# Side-chain chemistry at a nanobody–hydrolase interface

## The starting design

The starting design was a 116-residue nanobody (VHH) modelled against 2-amino-thiazoline-4-carboxylic acid hydrolase from Pseudomonadota, possibly a single domain of the enzyme. Every structure and effect described here came from computational prediction rather than measurement. Residues were numbered sequentially along each chain, not by an antibody scheme.

Target sequence: MVKRLGEDEAQSILDAAIRQAAIAEGANLASQAPNGETSMKSFIDHFELWTRGGALEVEVHQATDERFEFDVTRCRYSETYQEMGLGHIGQLLSCNRDECFCEGYDPKIKLERKQTIMAGDARCTFRYRYETENN

Starting nanobody: EVQLVESGGGLVQAGGSLRLSCAASGSISAGSDMGWYRQAPGKQRVVVASIFGIGIALYSNSVKGRFTISRDNAKNTVYLQMNSLKPEDTAVYYCWLEGFPFLEYWGQGTQVTVSS

The predicted pose of the binder on its target:
Amino acid sequence: MVKRLGEDEAQSILDAAIRQAAIAEGANLASQAPNGETSMKSFIDHFELWTRGGALEVEVHQATDERFEFDVTRCRYSETYQEMGLGHIGQLLSCNRDECFCEGYDPKIKLERKQTIMAGDARCTFRYRYETENN
Amino acid sequence: EVQLVESGGGLVQAGGSLRLSCAASGSISAGSDMGWYRQAPGKQRVVVASIFGIGIALYSNSVKGRFTISRDNAKNTVYLQMNSLKPEDTAVYYCWLEGFPFLEYWGQGTQVTVSS
Repeated sequence: MVKRLGEDEAQSILDAAIRQAAIAEGANLASQAPNGETSMKSFIDHFELWTRGGALEVEVHQATDERFEFDVTRCRYSETYQEMGLGHIGQLLSCNRDECFCEGYDPKIKLERKQTIMAGDARCTFRYRYETENN
Repeated sequence: EVQLVESGGGLVQAGGSLRLSCAASGSISAGSDMGWYRQAPGKQRVVVASIFGIGIALYSNSVKGRFTISRDNAKNTVYLQMNSLKPEDTAVYYCWLEGFPFLEYWGQGTQVTVSS
């Protein structure tokens, strides 16, 4: 028996589905890594593919084995969601995928992103760290 | 590498229908989003509809209720059923695919012309 859900419950179900799909996509990309091994370096090597299409304009600040940091200064995905009248849920539909993708690719890679263009900030601030065992 | 080929455009009278198809070839993730954009003469290219890899469809306000996007993952094909067409729908329609995570691919476009 399928129950009808309210709009808030429907958004929660959609968020979970989008997050699960992003984790799976990250894991799929990881499965293509040489020898099945992922690292910050292998993650960064995909970066040129991420920007090739011109959907994002970026400023790279740091790209090492332990940190990958860049800003997105223009995001066409944010522009698209605004054009559809969906800017108010664009974080759920698009931006929330980024940390889930990272989790699926290599769970030691952690994303901190305090600003997003979708939320009205001037830029998206991507700060990836490779988490080593704590000492 | 992904290639997108649109078909199904043409000339139709207002109130009529057309069905666009876009076949994708190459290495395509099942989780890739696909969609349709259009560009009217002298205007910027704008989104018409998109469909997530999980099958959820989104529409611009100007086409809601008239257009339906769908996909056939076995054929790597996305469709746009356009009903109740208006002269303002006249544009070149472009197929779009996100080559996950952020790489985009575009088709060459197919002309749709709606006469009064």

The nanobody's CDR2 laid Phe52, Ile54, Ile56 and Leu58 on a hydrophobic, largely helical target surface that included Leu14, Ile18, Met84 and Leu93. In CDR3, Phe100, Pro101 and Phe102 lay among the target's Trp50, Leu56 and Phe101. Binder Asp33 and Glu98 formed salt bridges with target Arg97, and binder Glu104 with target Arg76. From the framework, Tyr37 hydrogen-bonded to target Arg76 and Thr80.

## CDR3 and the CDR2 tip

Glutamine in place of Gly99 enhanced predicted affinity, and this mutant became the running best. Neither residue held a steady contact with the target, but binder Ile54 gained target Ile18 and binder Leu58 gained target Tyr81. Replacing a flexible glycine may have helped indirectly by restraining CDR3.

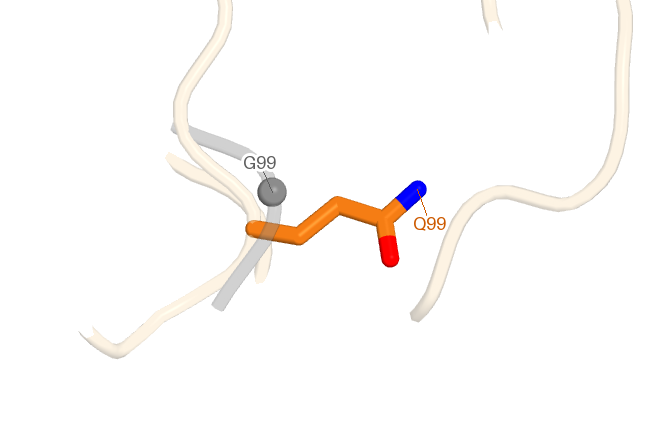
Glutamine in place of Gly99, with the old side chain gray and the new one orange; target residues, blue in these close-ups, are too distant to appear. Only one of the repeated predictions is pictured each time, with dashes for its possible hydrogen bonds; the text follows the consensus of the predictions, so the two can differ.

With phenylalanine in place of Glu104, predicted affinity was far lower than that of the running best. The glutamate had rested against target Ala55 and Tyr77 while pairing with Arg76. A neutral ring cannot form that salt bridge, which may explain why the mutant could not be placed reliably.

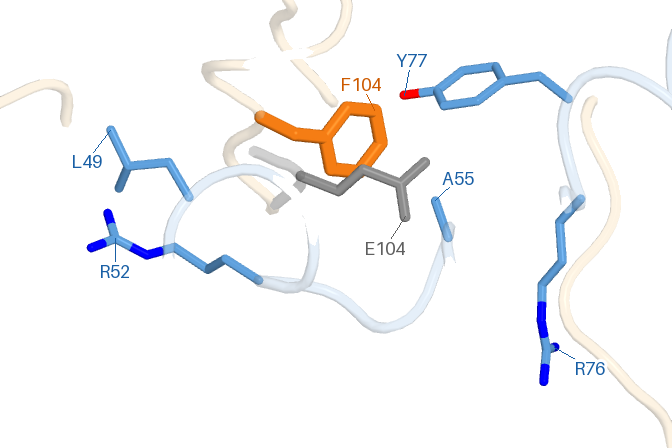
Phenylalanine in place of Glu104, with target Ala55, Arg76 and Tyr77.

The mutant with isoleucine in place of Glu98 was predicted to bind about as well as the running best, and was not retained. It exchanged a hydrogen bond to target Tyr77 for packing against Arg76, while still touching Tyr77. The acid therefore appeared dispensable here.

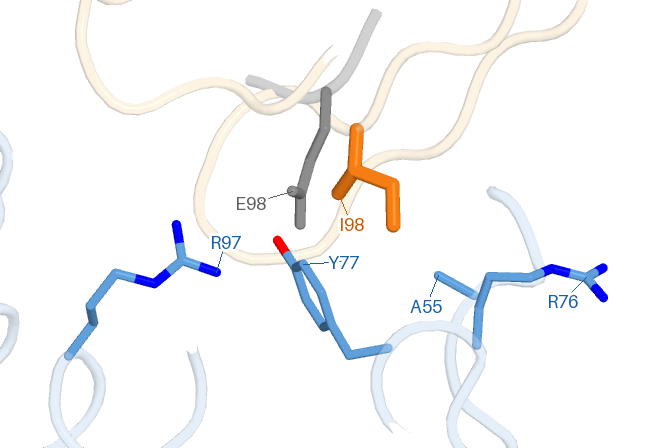
Isoleucine in place of Glu98, with target Arg76, Tyr77 and Arg97.

Valine in place of both Ile54 and Ile56, together with tyrosine in place of Phe100, reduced predicted affinity. Val54 kept target Ala17 but lost Ile18, Val56 stayed on target Leu14, and Tyr100 added hydrogen bonds to target Asp98 and the Arg97 backbone. Thinner CDR2 packing may have outweighed those bonds, although no single mutation could be blamed.

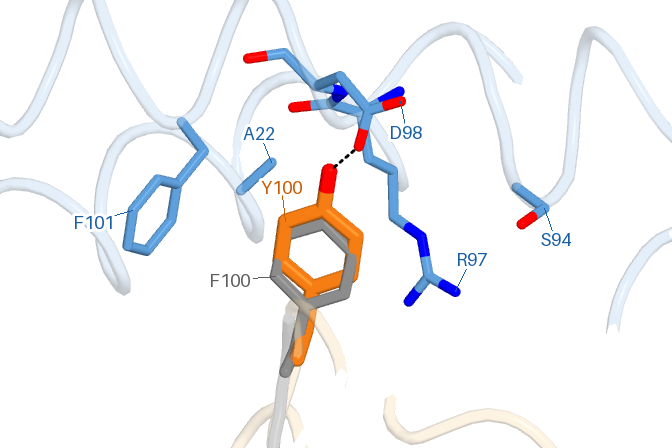
Tyrosine in place of Phe100, with target Arg97, Asp98 and Phe101.

For leucine in place of Glu104, computed affinity fell far below the running best, and no dependable binding mode emerged. Leucine is close to glutamate in size, so the missing charge opposite target Arg76 seemed a likelier cause than bulk.

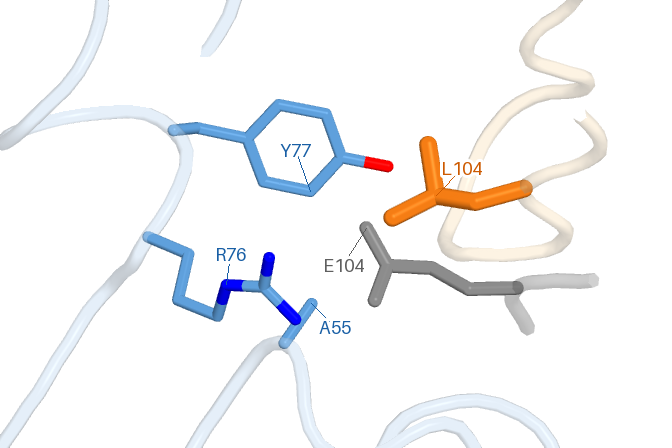
Leucine in place of Glu104, with target Ala55, Arg76 and Tyr77.

Isoleucine in place of Phe102 gave a binder predicted to be weaker than the running best. The ring had touched target Phe47, Trp50, Leu56 and Tyr77, with a backbone hydrogen bond to Tyr77. Isoleucine kept only Trp50, suggesting that a short, branched side chain underfilled this aromatic pocket.

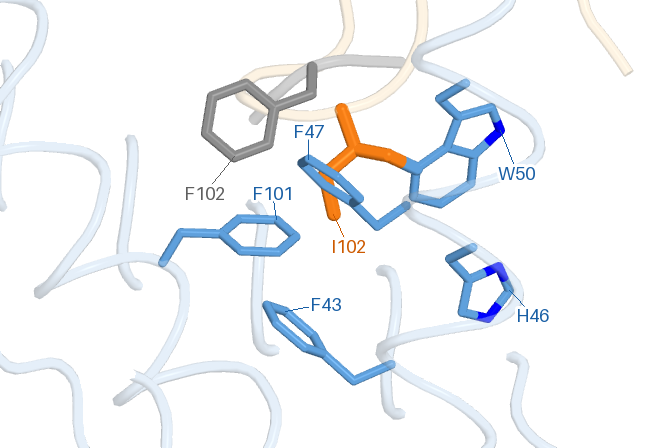
Isoleucine in place of Phe102, with the old binder overlaid on the new pose near target Phe47, Trp50 and Phe101.

## CDR1 and CDR2

Valine in place of Gly31 reduced modelled affinity. A backbone hydrogen bond to target Glu25 gave way to simple packing against it, and binder Tyr37 lost its bond to target Arg76. The close backbone approach may have depended on glycine's small size and flexibility.

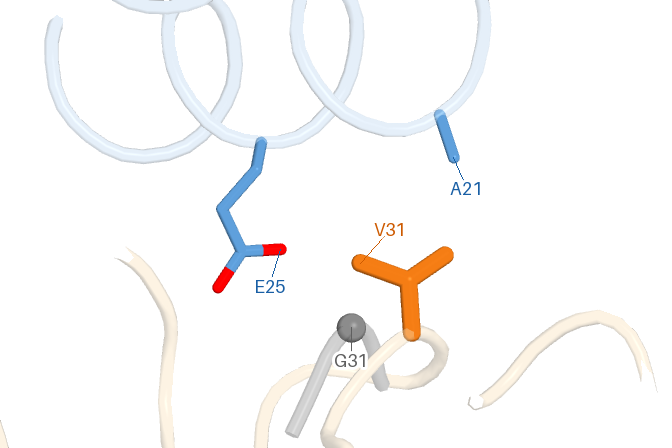
Valine in place of Gly31, with target Ala21 and Glu25.

With aspartate in place of Gly31, predicted affinity was also lower than that of the running best. The same backbone bond disappeared, and a negative charge now sat beside target Glu25, probably adding repulsion.

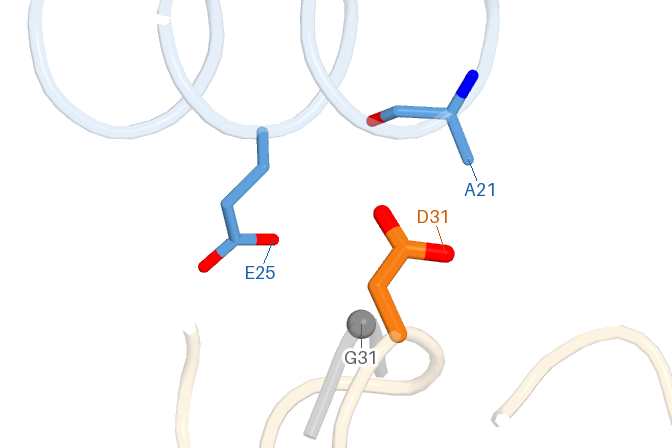
Aspartate in place of Gly31, with target Ala21 and Glu25.

The mutant with tryptophan in place of Ile56 was expected to bind more weakly than the running best. The indole reached only target Leu14, as isoleucine had, while binder Leu58 lost target Tyr81 and Leu93. The added bulk may have displaced the neighbouring part of CDR2.

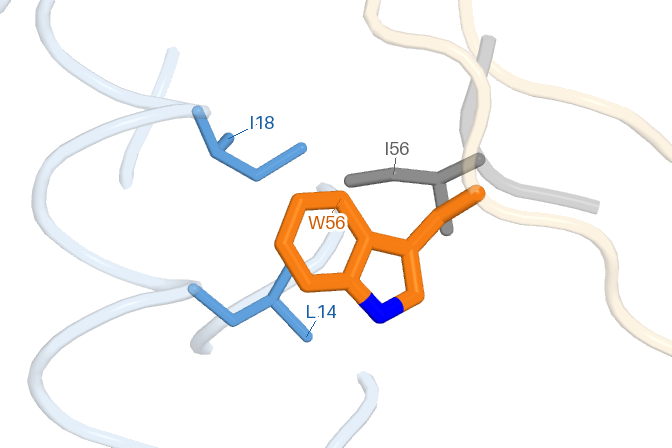
Tryptophan in place of Ile56, with target Leu14 and Ile18.

Phenylalanine in place of Tyr59 was neutral for predicted affinity and was not carried forward. Either ring merely grazed target Met84, so the hydroxyl apparently contributed little.

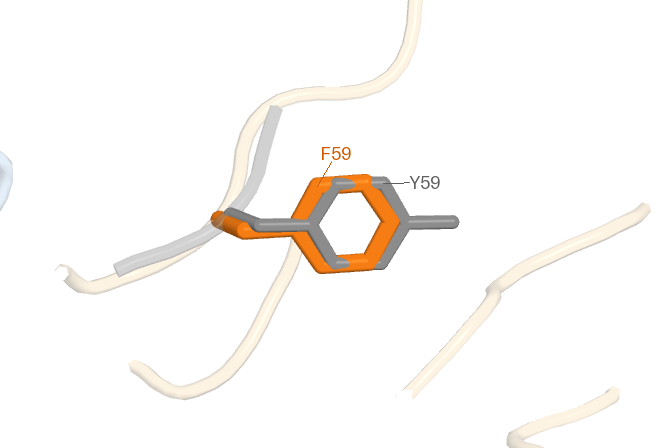
Phenylalanine in place of Tyr59, with no target residue near enough to be drawn.

## CDR3 and its neighbouring loops

For tyrosine in place of Glu104, predicted affinity was far below the running best, and the pose was again unresolved. A hydroxyl can hydrogen-bond but carries no charge. Together with the phenylalanine and leucine mutants, this pointed to the salt bridge with target Arg76 as an anchor.

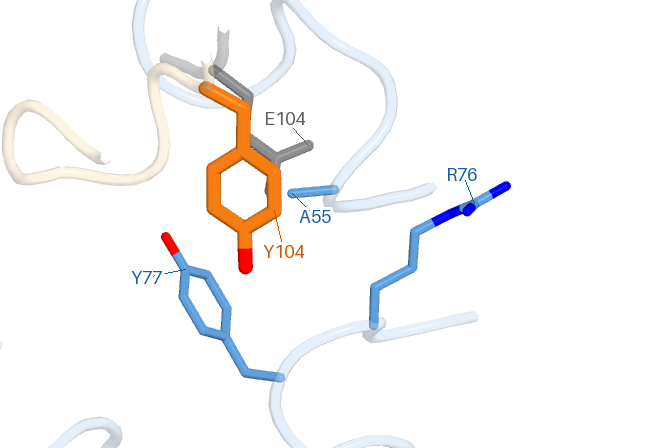
Tyrosine in place of Glu104, with target Ala55, Arg76 and Tyr77.

A mutant combining proline in place of Phe52, methionine in place of Ile56 and threonine in place of Phe102 was predicted to be a much weaker binder. It removed one ring from target Ile18 and Leu93 and another from the pocket at target Trp50, and altered the side chain facing Leu14. The resulting pose was too uncertain to read, and the mutations' effects could not be separated.

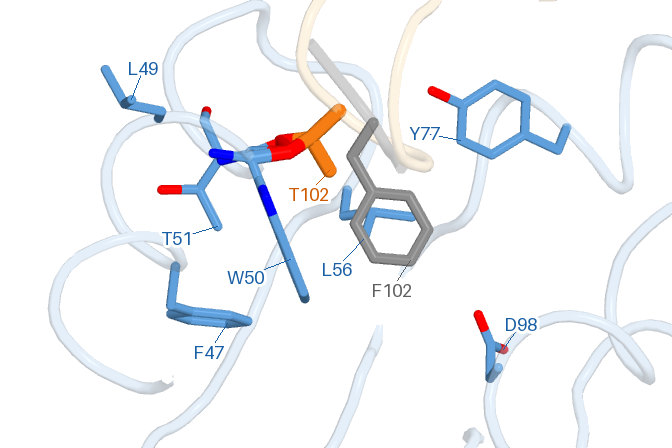
Threonine in place of Phe102, with target Phe47, Trp50, Leu56 and Tyr77.

Phenylalanine in place of Leu103 reduced predicted affinity. Its contact moved from target Trp50 to Leu49, binder Phe102 lost its backbone bond to target Tyr77, and binder Leu58 lost target Tyr81 and Leu93. The larger ring may have shifted how the nanobody was seated.

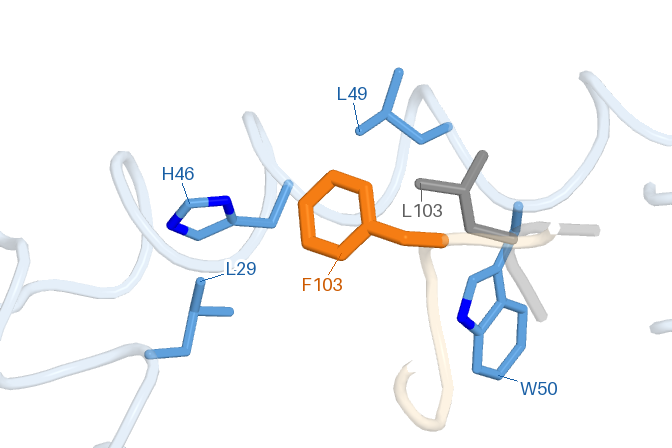
Phenylalanine in place of Leu103, with target Leu49 and Trp50.

With proline in place of Glu98, predicted affinity was far higher, and this mutant became the running best. Proline kept the packing on target Tyr77 without the hydrogen bond. Binder Val47, Phe52 and Trp96 gained target Glu83, Leu14 and Thr80, respectively, while other contacts were lost, so the contacts alone did not explain so large a gain. Since isoleucine had been neutral here, proline's restraint of the backbone was a more plausible cause than removal of the charge.

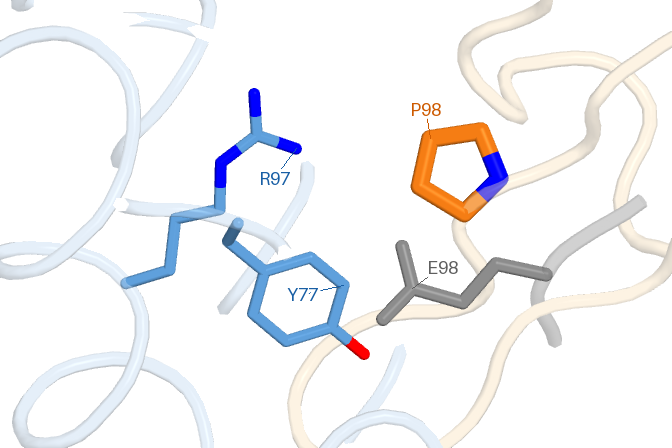
Proline in place of Glu98, with target Tyr77 and Arg97.

The mutant carrying glutamate in place of Asp33, valine in place of Ile54 and tyrosine in place of Phe102 was predicted to be the stronger binder, and it became the running best. Position 33 traded its salt bridge with target Arg97 for packing and a hydrogen bond with Tyr81. Position 54 moved from target Ala17 to Ile13, and binder Ile56 gained target Ala10 and Ile13. Tyr102 preserved a ring against target Trp50 and Leu56 while adding a hydrogen bond to Asp98. Credit belonged to the combination, particularly as Val54 had also appeared in a mutant that fared worse.

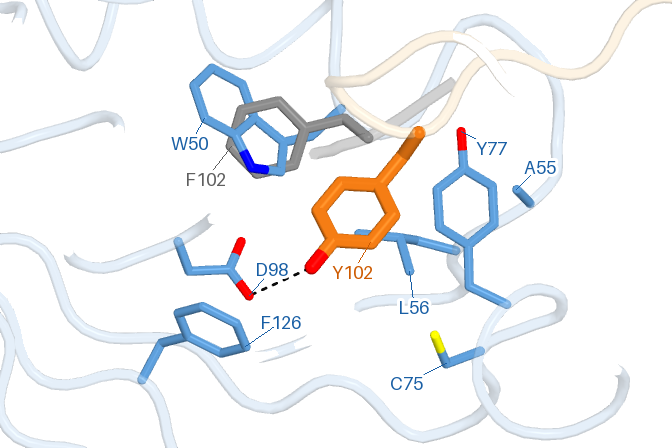
Tyrosine in place of Phe102, with target Trp50, Leu56, Tyr77 and Asp98.

## The CDR2 face

Arginine in place of Ser50 sharply reduced predicted affinity. Serine had only brushed target Met84, whereas arginine packed against and hydrogen-bonded to target Tyr81. Binder Glu33 lost those same interactions, and binder Tyr37 lost its bond to target Arg76. The long side chain apparently crowded out existing contacts.

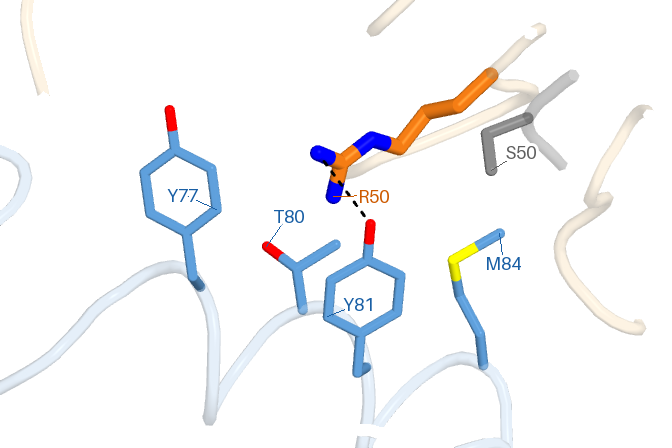
Arginine in place of Ser50, with target Thr80, Tyr81 and Met84.

With valine in place of Phe52, computed affinity was far lower than that of the running best. The ring had spanned target Leu14, Ile18 and Leu93, but valine reached only Leu93. Binder Val54 and Ile56 also lost target Ile13, suggesting that the ring had helped to seat the whole loop.

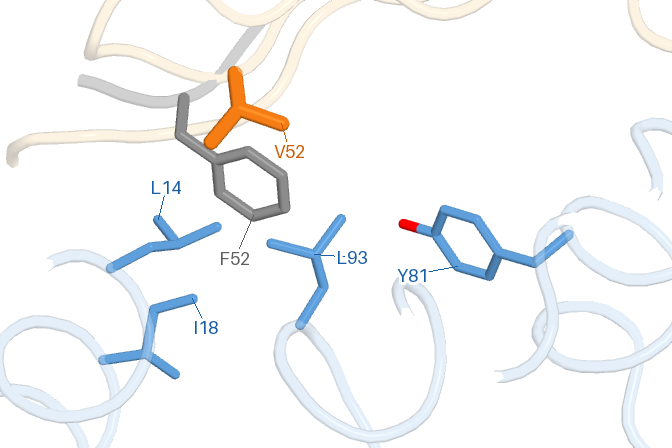
Valine in place of Phe52, with target Leu14, Ile18, Tyr81 and Leu93.

## What the target asked of a binder

The best design overall carried Glu33, Val54, Pro98, Gln99 and Tyr102. It was predicted to bind far more strongly than the starting nanobody, and its interface was modelled with confidence.

Final nanobody: EVQLVESGGGLVQAGGSLRLSCAASGSISAGSEMGWYRQAPGKQRVVVASIFGVGIALYSNSVKGRFTISRDNAKNTVYLQMNSLKPEDTAVYYCWLPQFPYLEYWGQGTQVTVSS

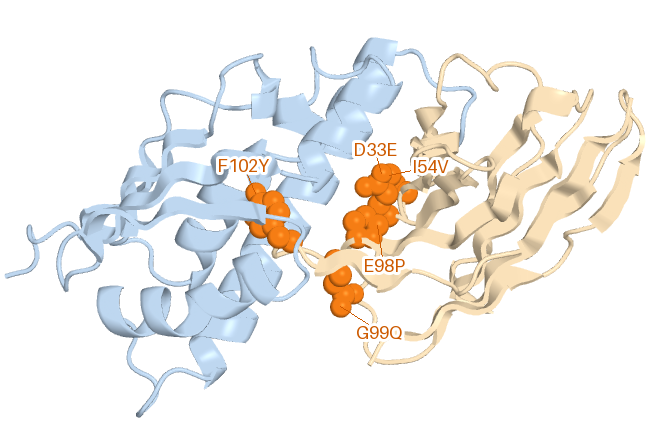
The whole final complex, with the target pale blue, the binder pale orange and the side chains that differ from the start as orange spheres.

The predictions favored an interface carried by an acid at binder position 104, paired with target Arg76, and by aromatic rings at binder positions 52 and 102. The first ring covered target Leu14, Ile18 and Leu93, and the second lay against target Trp50, Leu56 and Tyr77. Around these, they favored moderately sized aliphatic residues at binder positions 54, 56 and 103, with proline at 98 and glutamine at 99, which probably acted through loop shape. Glu33, Val54 and the hydroxyl of Tyr102 were supported only as a set.

The changes to avoid, on the same predictions, were neutralizing binder position 104, shrinking either ring, enlarging positions 50, 56 or 103, and replacing Gly31 beside target Glu25. New hydrogen bonds did not guarantee a gain, especially when they displaced contacts the nanobody already made.